Fitting a minibinder to a Rhizobium sigma factor domain

How does a small helical protein settle onto a surface where hydrophobic side chains lie among arginines? That is the problem posed by this site on a Rhizobium protein containing an RNA polymerase sigma factor 70 region 4 type 2 domain. Every structure and outcome here is a computational prediction, and none comes from an assay.

Target sequence: MKNFSEAVLPHLPSLRRFARGHCQEVDAADLLVLTTLKKLRARWLWMGHSNVRLNALRLICGLVDGQVTATPSADPSENYGQKVIGPATALSNLAPFQRSSILLTSVERLSHREAAQVLDISEGELLRLLPQAREQLRLIVETPFRQTLTKEHYLRRVK

Starting binder, 70 residues: MRKERIRRKVRKILKELFEEEGGLSEEEKEAIIEKAIKAVEESDIDDEDGIAITVGVIFALGITKKRRRR

Computed backbone of the complex, before any changes:
Amino acid sequence: MKNFSEAVLPHLPSLRRFARGHCQEVDAADLLVLTTLKKLRARWLWMGHSNVRLNALRLICGLVDGQVTATPSADPSENYGQKVIGPATALSNLAPFQRSSILLTSVERLSHREAAQVLDISEGELLRLLPQAREQLRLIVETPFRQTLTKEHYLRRVK
Amino acid sequence: MRKERIRRKVRKILKELFEEEGGLSEEEKEAIIEKAIKAVEESDIDDEDGIAITVGVIFALGITKKRRRR
């Protein structure tokens, strides 16, 4: 006996947090959540009421993957100041799929089974993906200058 | 004090993450906790979402540093 608003409301903090992990800025994250809610509402009647959180997270993942979230502000020259090392900055330099895997497991605290469901991959593939995503994150934190000098690739996922 | 609130929040978040990630010594857990507290304090993050994201990243980095490179 849940209408759309009642079903979604308990999960808004989680969705907002996940979107913040992808967008870094509150306004962009809020827009991503609003877009997700519009899409979720449009499919509400056929979706059923179970797994609302996971379905919403999956929609966010799809939007982020279809939309290049890397911004020109990740310019290497701009990042080599003395405050380039922030953890959130490292996240924004990951590929969207890798970023989602870390956020889903380390921030949203989904099980590997749940995170795999959100990412639409097998649990075995997620277990292989996560160490790779974490290693990439570590490399970005430790050598951000070298990572960003891989020229002409930072906007290739715009489409 | 604000530092105490941040410390409590960071420890609460990490307690749940550590339960999921078994295999960490208490010394390794404390090292990750101190790093996460420092990262939150240095970034001037005050909101719940920013804290959770920062702590999650530090956790992910912490378990990566434990592993040998292949």

The binder's third helix does most of the packing: Asp49 lies against target Arg17, Ile53 against target Arg20 and Gly21, Val57 against target Pro87 and Leu91, and Leu61 against target Leu137, Arg138 and Val141. Salt bridges join binder Glu16, in the first helix, to target Arg109, and binder Asp47, in a loop, to target Arg20. Each candidate is built from and compared with the reference, the best design so far.

1. Does the candidate with p.Asp49Ser and p.Ala60Thr retain less predicted affinity than the starting reference? Yes, it retains less, and both substitutions are dropped. In the third helix, binder Ser49 keeps contact with target Arg17 and adds Arg20. Binder Ala60 only grazes the target, whereas Thr60 hydrogen-bonds to target Ser106 and packs against Arg134 and Leu137. Losing a negative charge near arginines, or placing a branched threonine in a helix, may outweigh these gains.

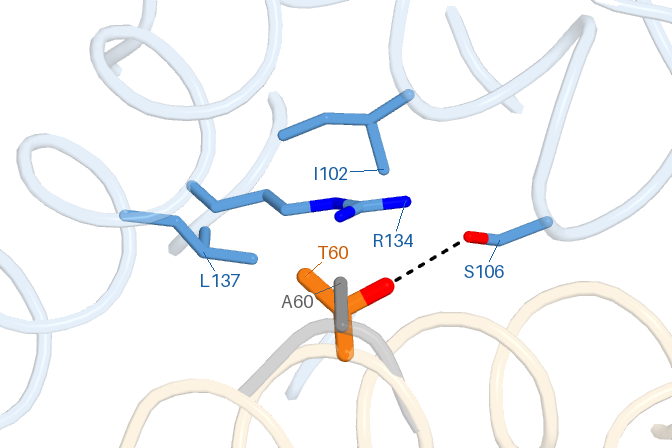
Binder p.Ala60Thr, with the old side chain gray, the new one orange, and target Ile102, Ser106, Arg134 and Leu137 blue. The close-ups each come from a single predicted structure, whose polar contacts are dashed; the text counts only contacts that most of the models share.

2. Is predicted binding increased, decreased or unchanged by p.Ile37Phe with p.Lys66Phe? It is essentially unchanged, so the reference stays. These positions, in the binder's second and third helices, make no steady target contact before or after. Changes elsewhere include a salt bridge from binder Glu21 to target Arg134 and the approach of binder Arg68 to the like-charged target Arg138.

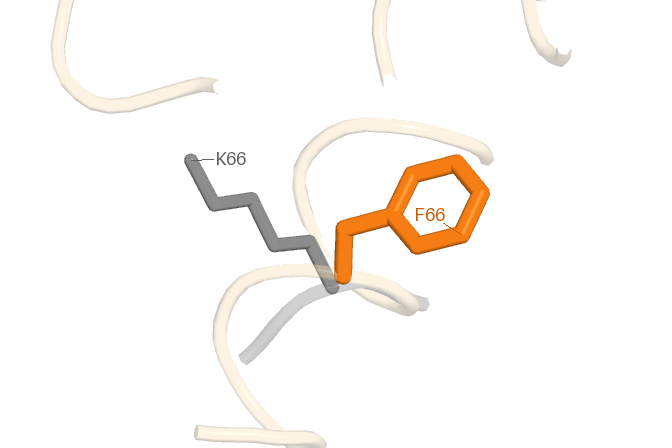
Binder p.Lys66Phe, with no target residue near enough to draw.

3. Is the candidate with p.Glu20Asp and p.Ser43Glu a poorer binder than the reference? No, it is predicted to be a better one, and both substitutions are carried forward. In the first helix, binder Glu20 has no steady partner, but the shorter Asp20 forms a salt bridge with target Arg109. In the second, binder Glu43 brushes target Val84, Gly86 and Pro87, where serine has no steady contact. The bridge is a plausible cause, though neither substitution is tested alone.

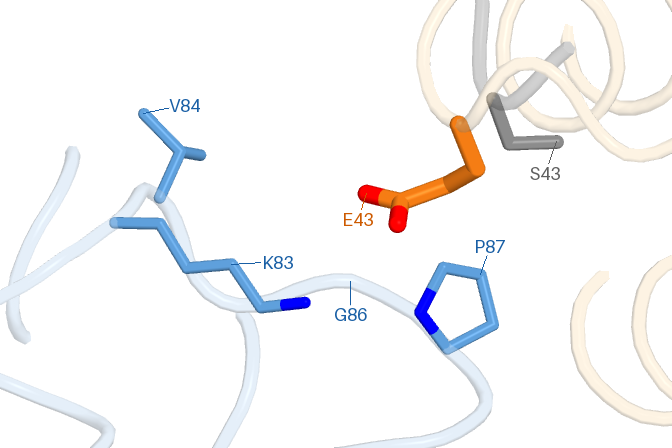
Binder p.Ser43Glu beside target Lys83, Val84, Gly86 and Pro87.

4. Would you expect p.Glu43Gln with p.Asp47Leu to loosen the binder's hold? No, the modelled hold is about the same, and the reference is kept. Binder Gln43 turns a glancing contact with target Gly86 into packing, while binder Leu47 gives up the salt bridge to target Arg20. Either that bridge is dispensable or the new packing compensates.

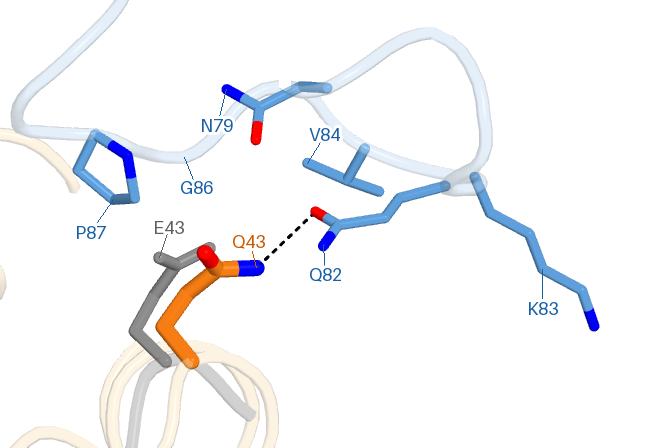
Binder p.Glu43Gln near target Lys83, Val84, Gly86 and Pro87.

5. Are p.Asp47Trp and p.Asp49Gln together enhancing, neutral or detrimental for computed affinity? They are strongly detrimental, and neither is kept. In the reference, binder Asp47 pairs with target Arg20 and binder Asp49 rests against target Arg17. The candidate cannot be placed reliably on the target, so its contacts are unknown. Removing both carboxylates beside these arginines may be too costly, and tryptophan's bulk could also matter.

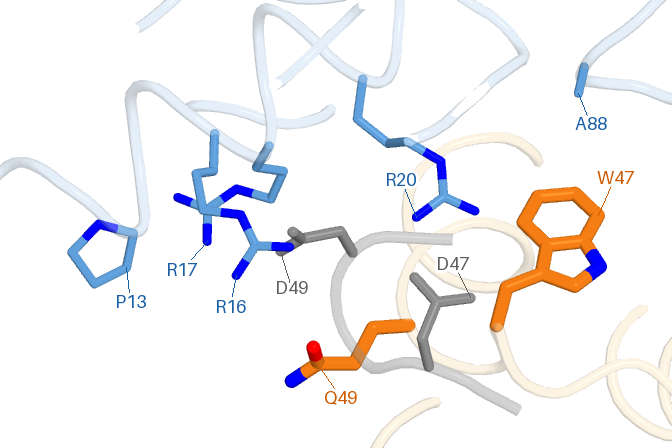
Binder p.Asp47Trp and p.Asp49Gln, laid onto the reference's pose, near target Arg16, Arg17 and Arg20.

6. Does p.Ala52Ser with p.Leu61Phe hurt or help predicted binding? It hurts greatly, and the reference stands. Binder Ala52, in the third helix, packs against target Arg17, which serine only skims. Binder Phe61 keeps target Arg138 and reaches Glu142, but loses leucine's contacts with Leu137 and Val141. Poorer nonpolar packing at both positions is a reasonable explanation.

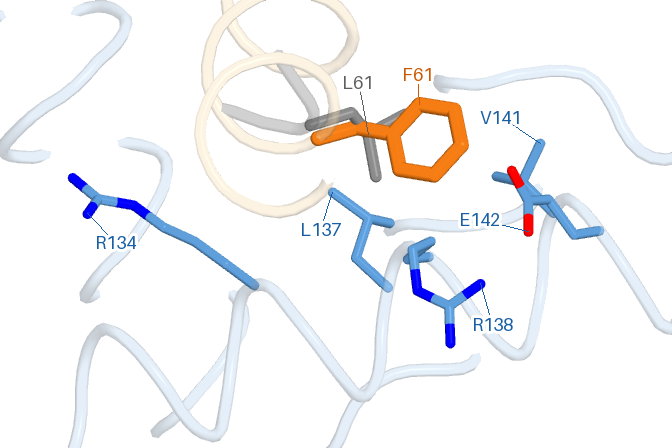
Binder p.Leu61Phe among target Leu137, Arg138, Val141 and Glu142.

7. Does the candidate with p.Ala60His and p.Lys66Phe retain less predicted affinity than the reference? No, it retains about the same, and is not adopted. Unlike the small alanine, binder His60 hydrogen-bonds to target Thr105, Ser106, Arg134 and the backbone of Ile102, and packs as far as Leu130. Binder position 66 still has no steady partner. The added contacts bring no clear gain, perhaps because stripping water from a bulky polar ring offsets them.

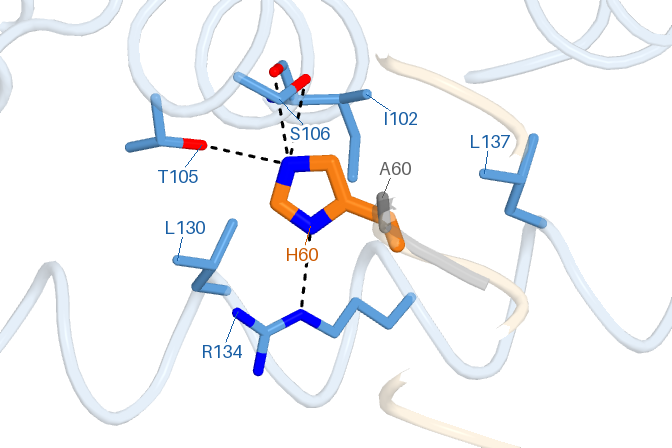
Binder p.Ala60His with target Ile102, Thr105, Ser106, Leu130 and Arg134.

8. Do p.Val57Ile and p.Ala60Leu leave computed binding increased, decreased or unchanged? It is decreased, so both are discarded. Binder Ile57 meets target Pro87, Leu91 and Leu137 just as valine does, and binder Leu60 packs against target Ser106 and Arg134. The second helix gains contacts around target Pro87, but binder Glu16 loses target Arg109 and binder Leu17 loses target Ser106. The added bulk may ease the first helix away.

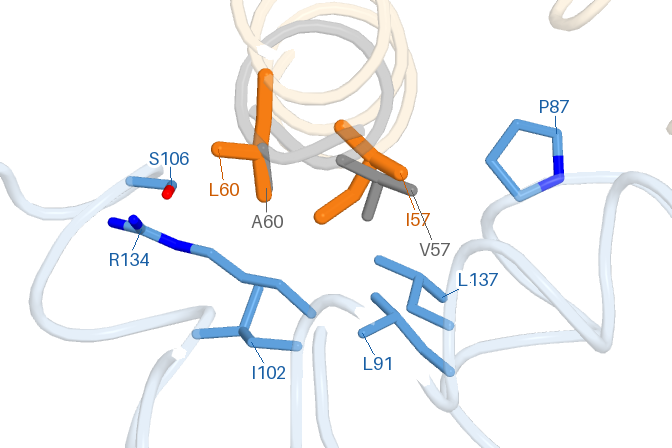
Binder p.Val57Ile and p.Ala60Leu facing target Pro87, Leu91, Ser106 and Arg134.

9. Is the candidate with p.Ala60Asn and p.Thr64Ala a poorer binder than the reference? No, it is modelled as a better binder and becomes the new reference. Where alanine hardly reaches, binder Asn60 packs against target Ile102 and Arg134 and hydrogen-bonds to Ser106 and Arg134. Binder Ala64, a helical turn along, keeps target Arg134 and adds Arg138, while binder Lys65 gains a salt bridge to target Glu142. A compact amide that both donates and accepts hydrogen bonds seems suited here, though the credit belongs to the pair.

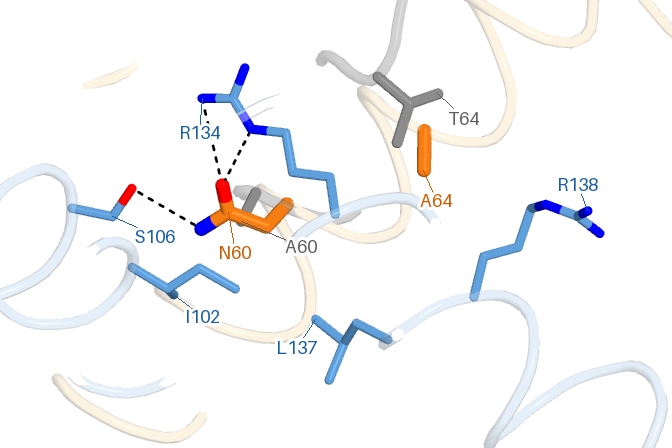
Binder p.Ala60Asn and p.Thr64Ala with target Ile102, Ser106, Arg134 and Arg138.

10. Would you expect p.Ile58Thr with p.Lys65Ile to loosen the hold on the target? No, the predicted hold is much the same, and the reference remains. Binder position 58 only brushes target Pro87 with either side chain. Binder Ile65 trades lysine's salt bridge to target Glu142 for packing against Arg138, which suggests that the bridge is replaceable.

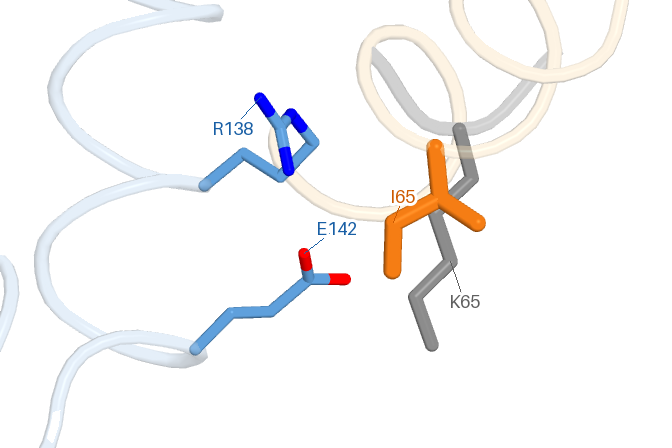
Binder p.Lys65Ile beside target Arg138 and Glu142.

11. Is p.Val57Ala with p.Leu61Tyr enhancing, neutral or detrimental for modelled affinity? It is roughly neutral, and neither substitution is retained. Binder Ala57 keeps target Pro87 and Leu91, exchanging Leu137 for Ala88. Binder Tyr61 also loses target Leu137, but keeps Arg138 and Val141, reaches Pro87 and hydrogen-bonds to Glu142, which binder Lys65 releases. The hydroxyl, or room left by the smaller alanine, may explain why this ring is tolerated when the Phe61 candidate fares badly.

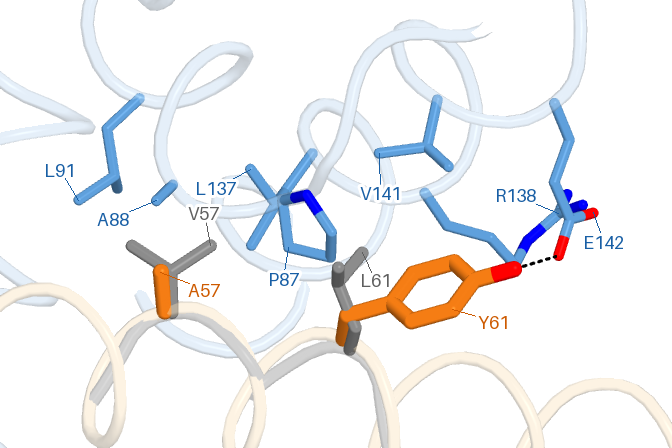
Binder p.Val57Ala and p.Leu61Tyr with target Pro87, Leu91, Leu137, Val141 and Glu142.

12. Do p.Glu16Tyr and p.Asn60Asp hurt or help binding? They are predicted to hurt severely, and both are dropped. Binder Tyr16 lies against target Arg109 without glutamate's salt bridge. Binder Asp60 keeps the hydrogen bond to target Ser106 and forms a salt bridge with Arg134. A carboxylate is costlier to bury than an amide, which could explain the loss, but so could the missing bridge in the first helix.

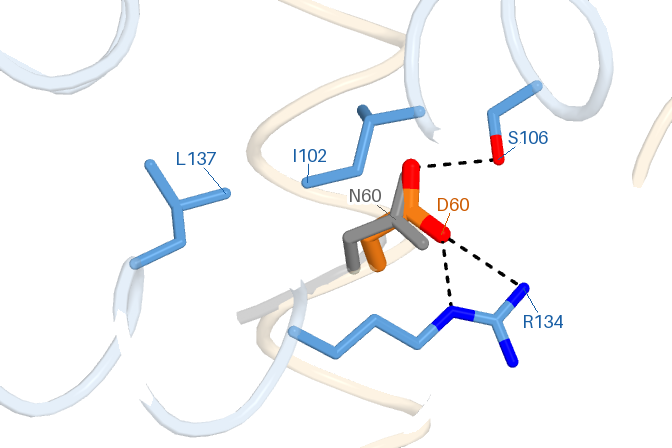
Binder p.Asn60Asp among target Ile102, Ser106, Arg134 and Leu137.

13. Does the candidate with p.Leu61Gln and p.Lys65Arg retain less computed affinity than the reference? Yes, far less, so it is set aside. In the reference, binder Leu61 covers target Leu137, Arg138 and Val141, and binder Lys65 pairs with target Glu142. No trustworthy arrangement emerges for the candidate. Since arginine preserves the charge, a polar glutamine facing a hydrophobic patch is the likelier cause.

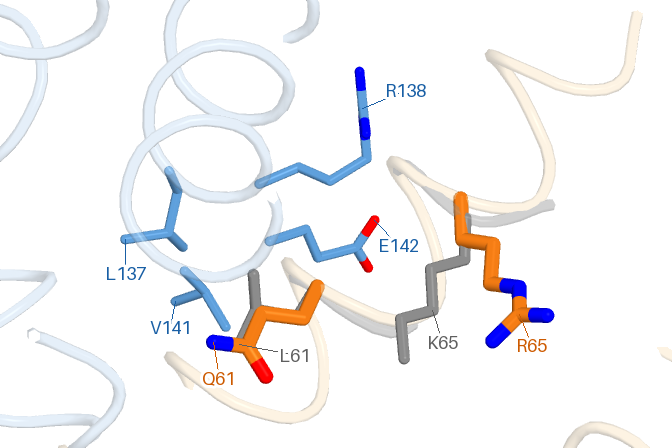
Binder p.Leu61Gln and p.Lys65Arg, laid onto the reference's pose, near target Leu137, Arg138, Val141 and Glu142.

14. Is predicted binding increased, decreased or unchanged by p.Glu21Phe with p.Asn60Leu? It is sharply decreased, and the reference stays. Binder Glu21, in a loop, lightly touches target Arg134, while phenylalanine finds no steady partner. Binder Leu60 packs against target Ser106 and Arg134 but cannot make asparagine's hydrogen bonds, and binder Leu61 loses target Leu137. Covering polar groups with a nonpolar side chain probably contributes.

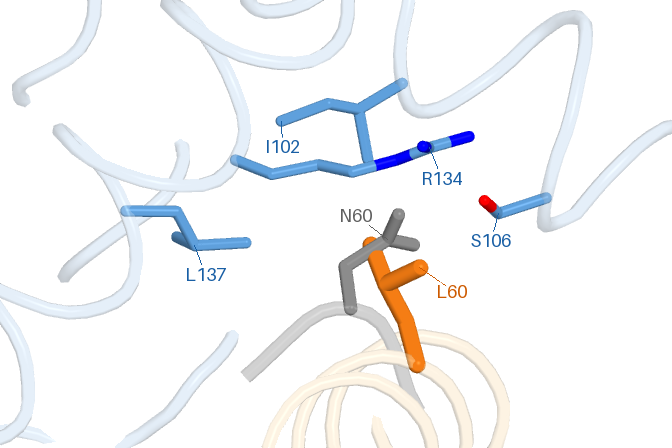
Binder p.Asn60Leu facing target Ile102, Ser106, Arg134 and Leu137.

15. Is the candidate with p.Asp47Arg and p.Phe59Ser a poorer binder than the reference? Yes, it is predicted to be much poorer, and is not kept. Binder Arg47 replaces the salt bridge to target Arg20 with a positive charge near Arg16 and Arg20. Binder Ser59, in the third helix, loses phenylalanine's faint contacts with target Ser106 and Arg134. The binder shifts, and its Asp49 takes over the bridge to target Arg20. Charge repulsion is a plausible cause, though removing phenylalanine may also unsettle the binder's fold.

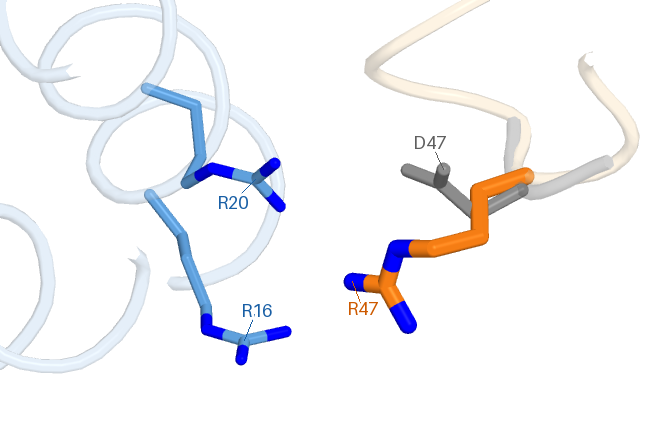
Binder p.Asp47Arg beside target Arg16 and Arg20.

16. Would you expect p.Asp20Glu with p.Asn60Leu to loosen the binder's hold? Yes, the modelled hold loosens greatly, and both are discarded. Binder Glu20 still bridges to target Arg109, although binder Glu16 no longer does. Binder Leu60 packs only against target Arg134, with asparagine's hydrogen bonds gone. As in candidate 14, binder Leu17 loses target Ser106 and binder Leu61 loses target Leu137, which implicates the shared leucine without isolating it.

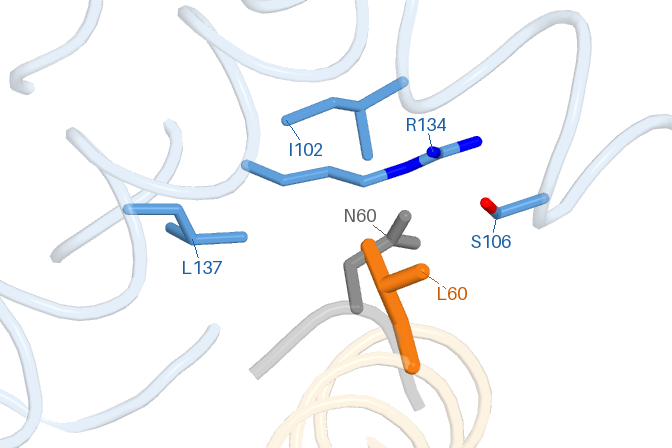
Binder p.Asn60Leu with target Ile102, Ser106, Arg134 and Leu137.

The best design overall is candidate 9, which carries p.Glu20Asp, p.Ser43Glu, p.Ala60Asn and p.Thr64Ala. It is predicted to bind far better than the starting design, and its interface is modelled with confidence.

Final sequence: MRKERIRRKVRKILKELFEDEGGLSEEEKEAIIEKAIKAVEEEDIDDEDGIAITVGVIFNLGIAKKRRRR

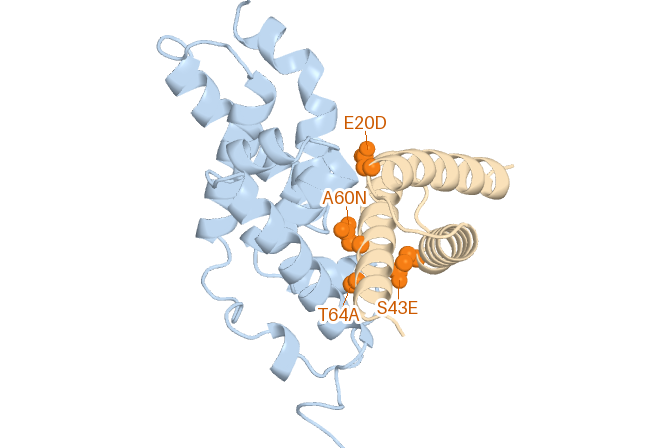
The whole final complex, with the target pale blue, the binder pale orange and the side chains that differ from the start as orange spheres.

What, then, does this target want from a binder? The predictions favor a hydrophobic ridge along the third helix, with binder Ile53 against target Arg20 and Gly21, Val57 against target Pro87, Leu91 and Leu137, and Leu61 against target Leu137, Arg138 and Val141. Beside it they favor a compact, neutral hydrogen-bonding residue, binder Asn60, facing target Ser106 and Arg134, together with a small alanine at binder position 64. Around this core they favor acidic side chains: binder Glu16 and Asp20 for target Arg109, and binder Asp47 and Asp49 near target Arg20 and Arg17.

Because substitutions come in pairs, what to avoid is an inference. At binder position 60, every leucine candidate fares worse, and those with threonine, histidine or aspartate bring no gain despite their hydrogen bonds. At position 61, the glutamine and phenylalanine candidates fare badly, although tyrosine alongside Ala57 is tolerated. The salt bridge from binder Asp47 or Lys65 can apparently be spared, but the predictions favor keeping some negative charge at binder positions 47 and 49, and avoiding a positive one at 47.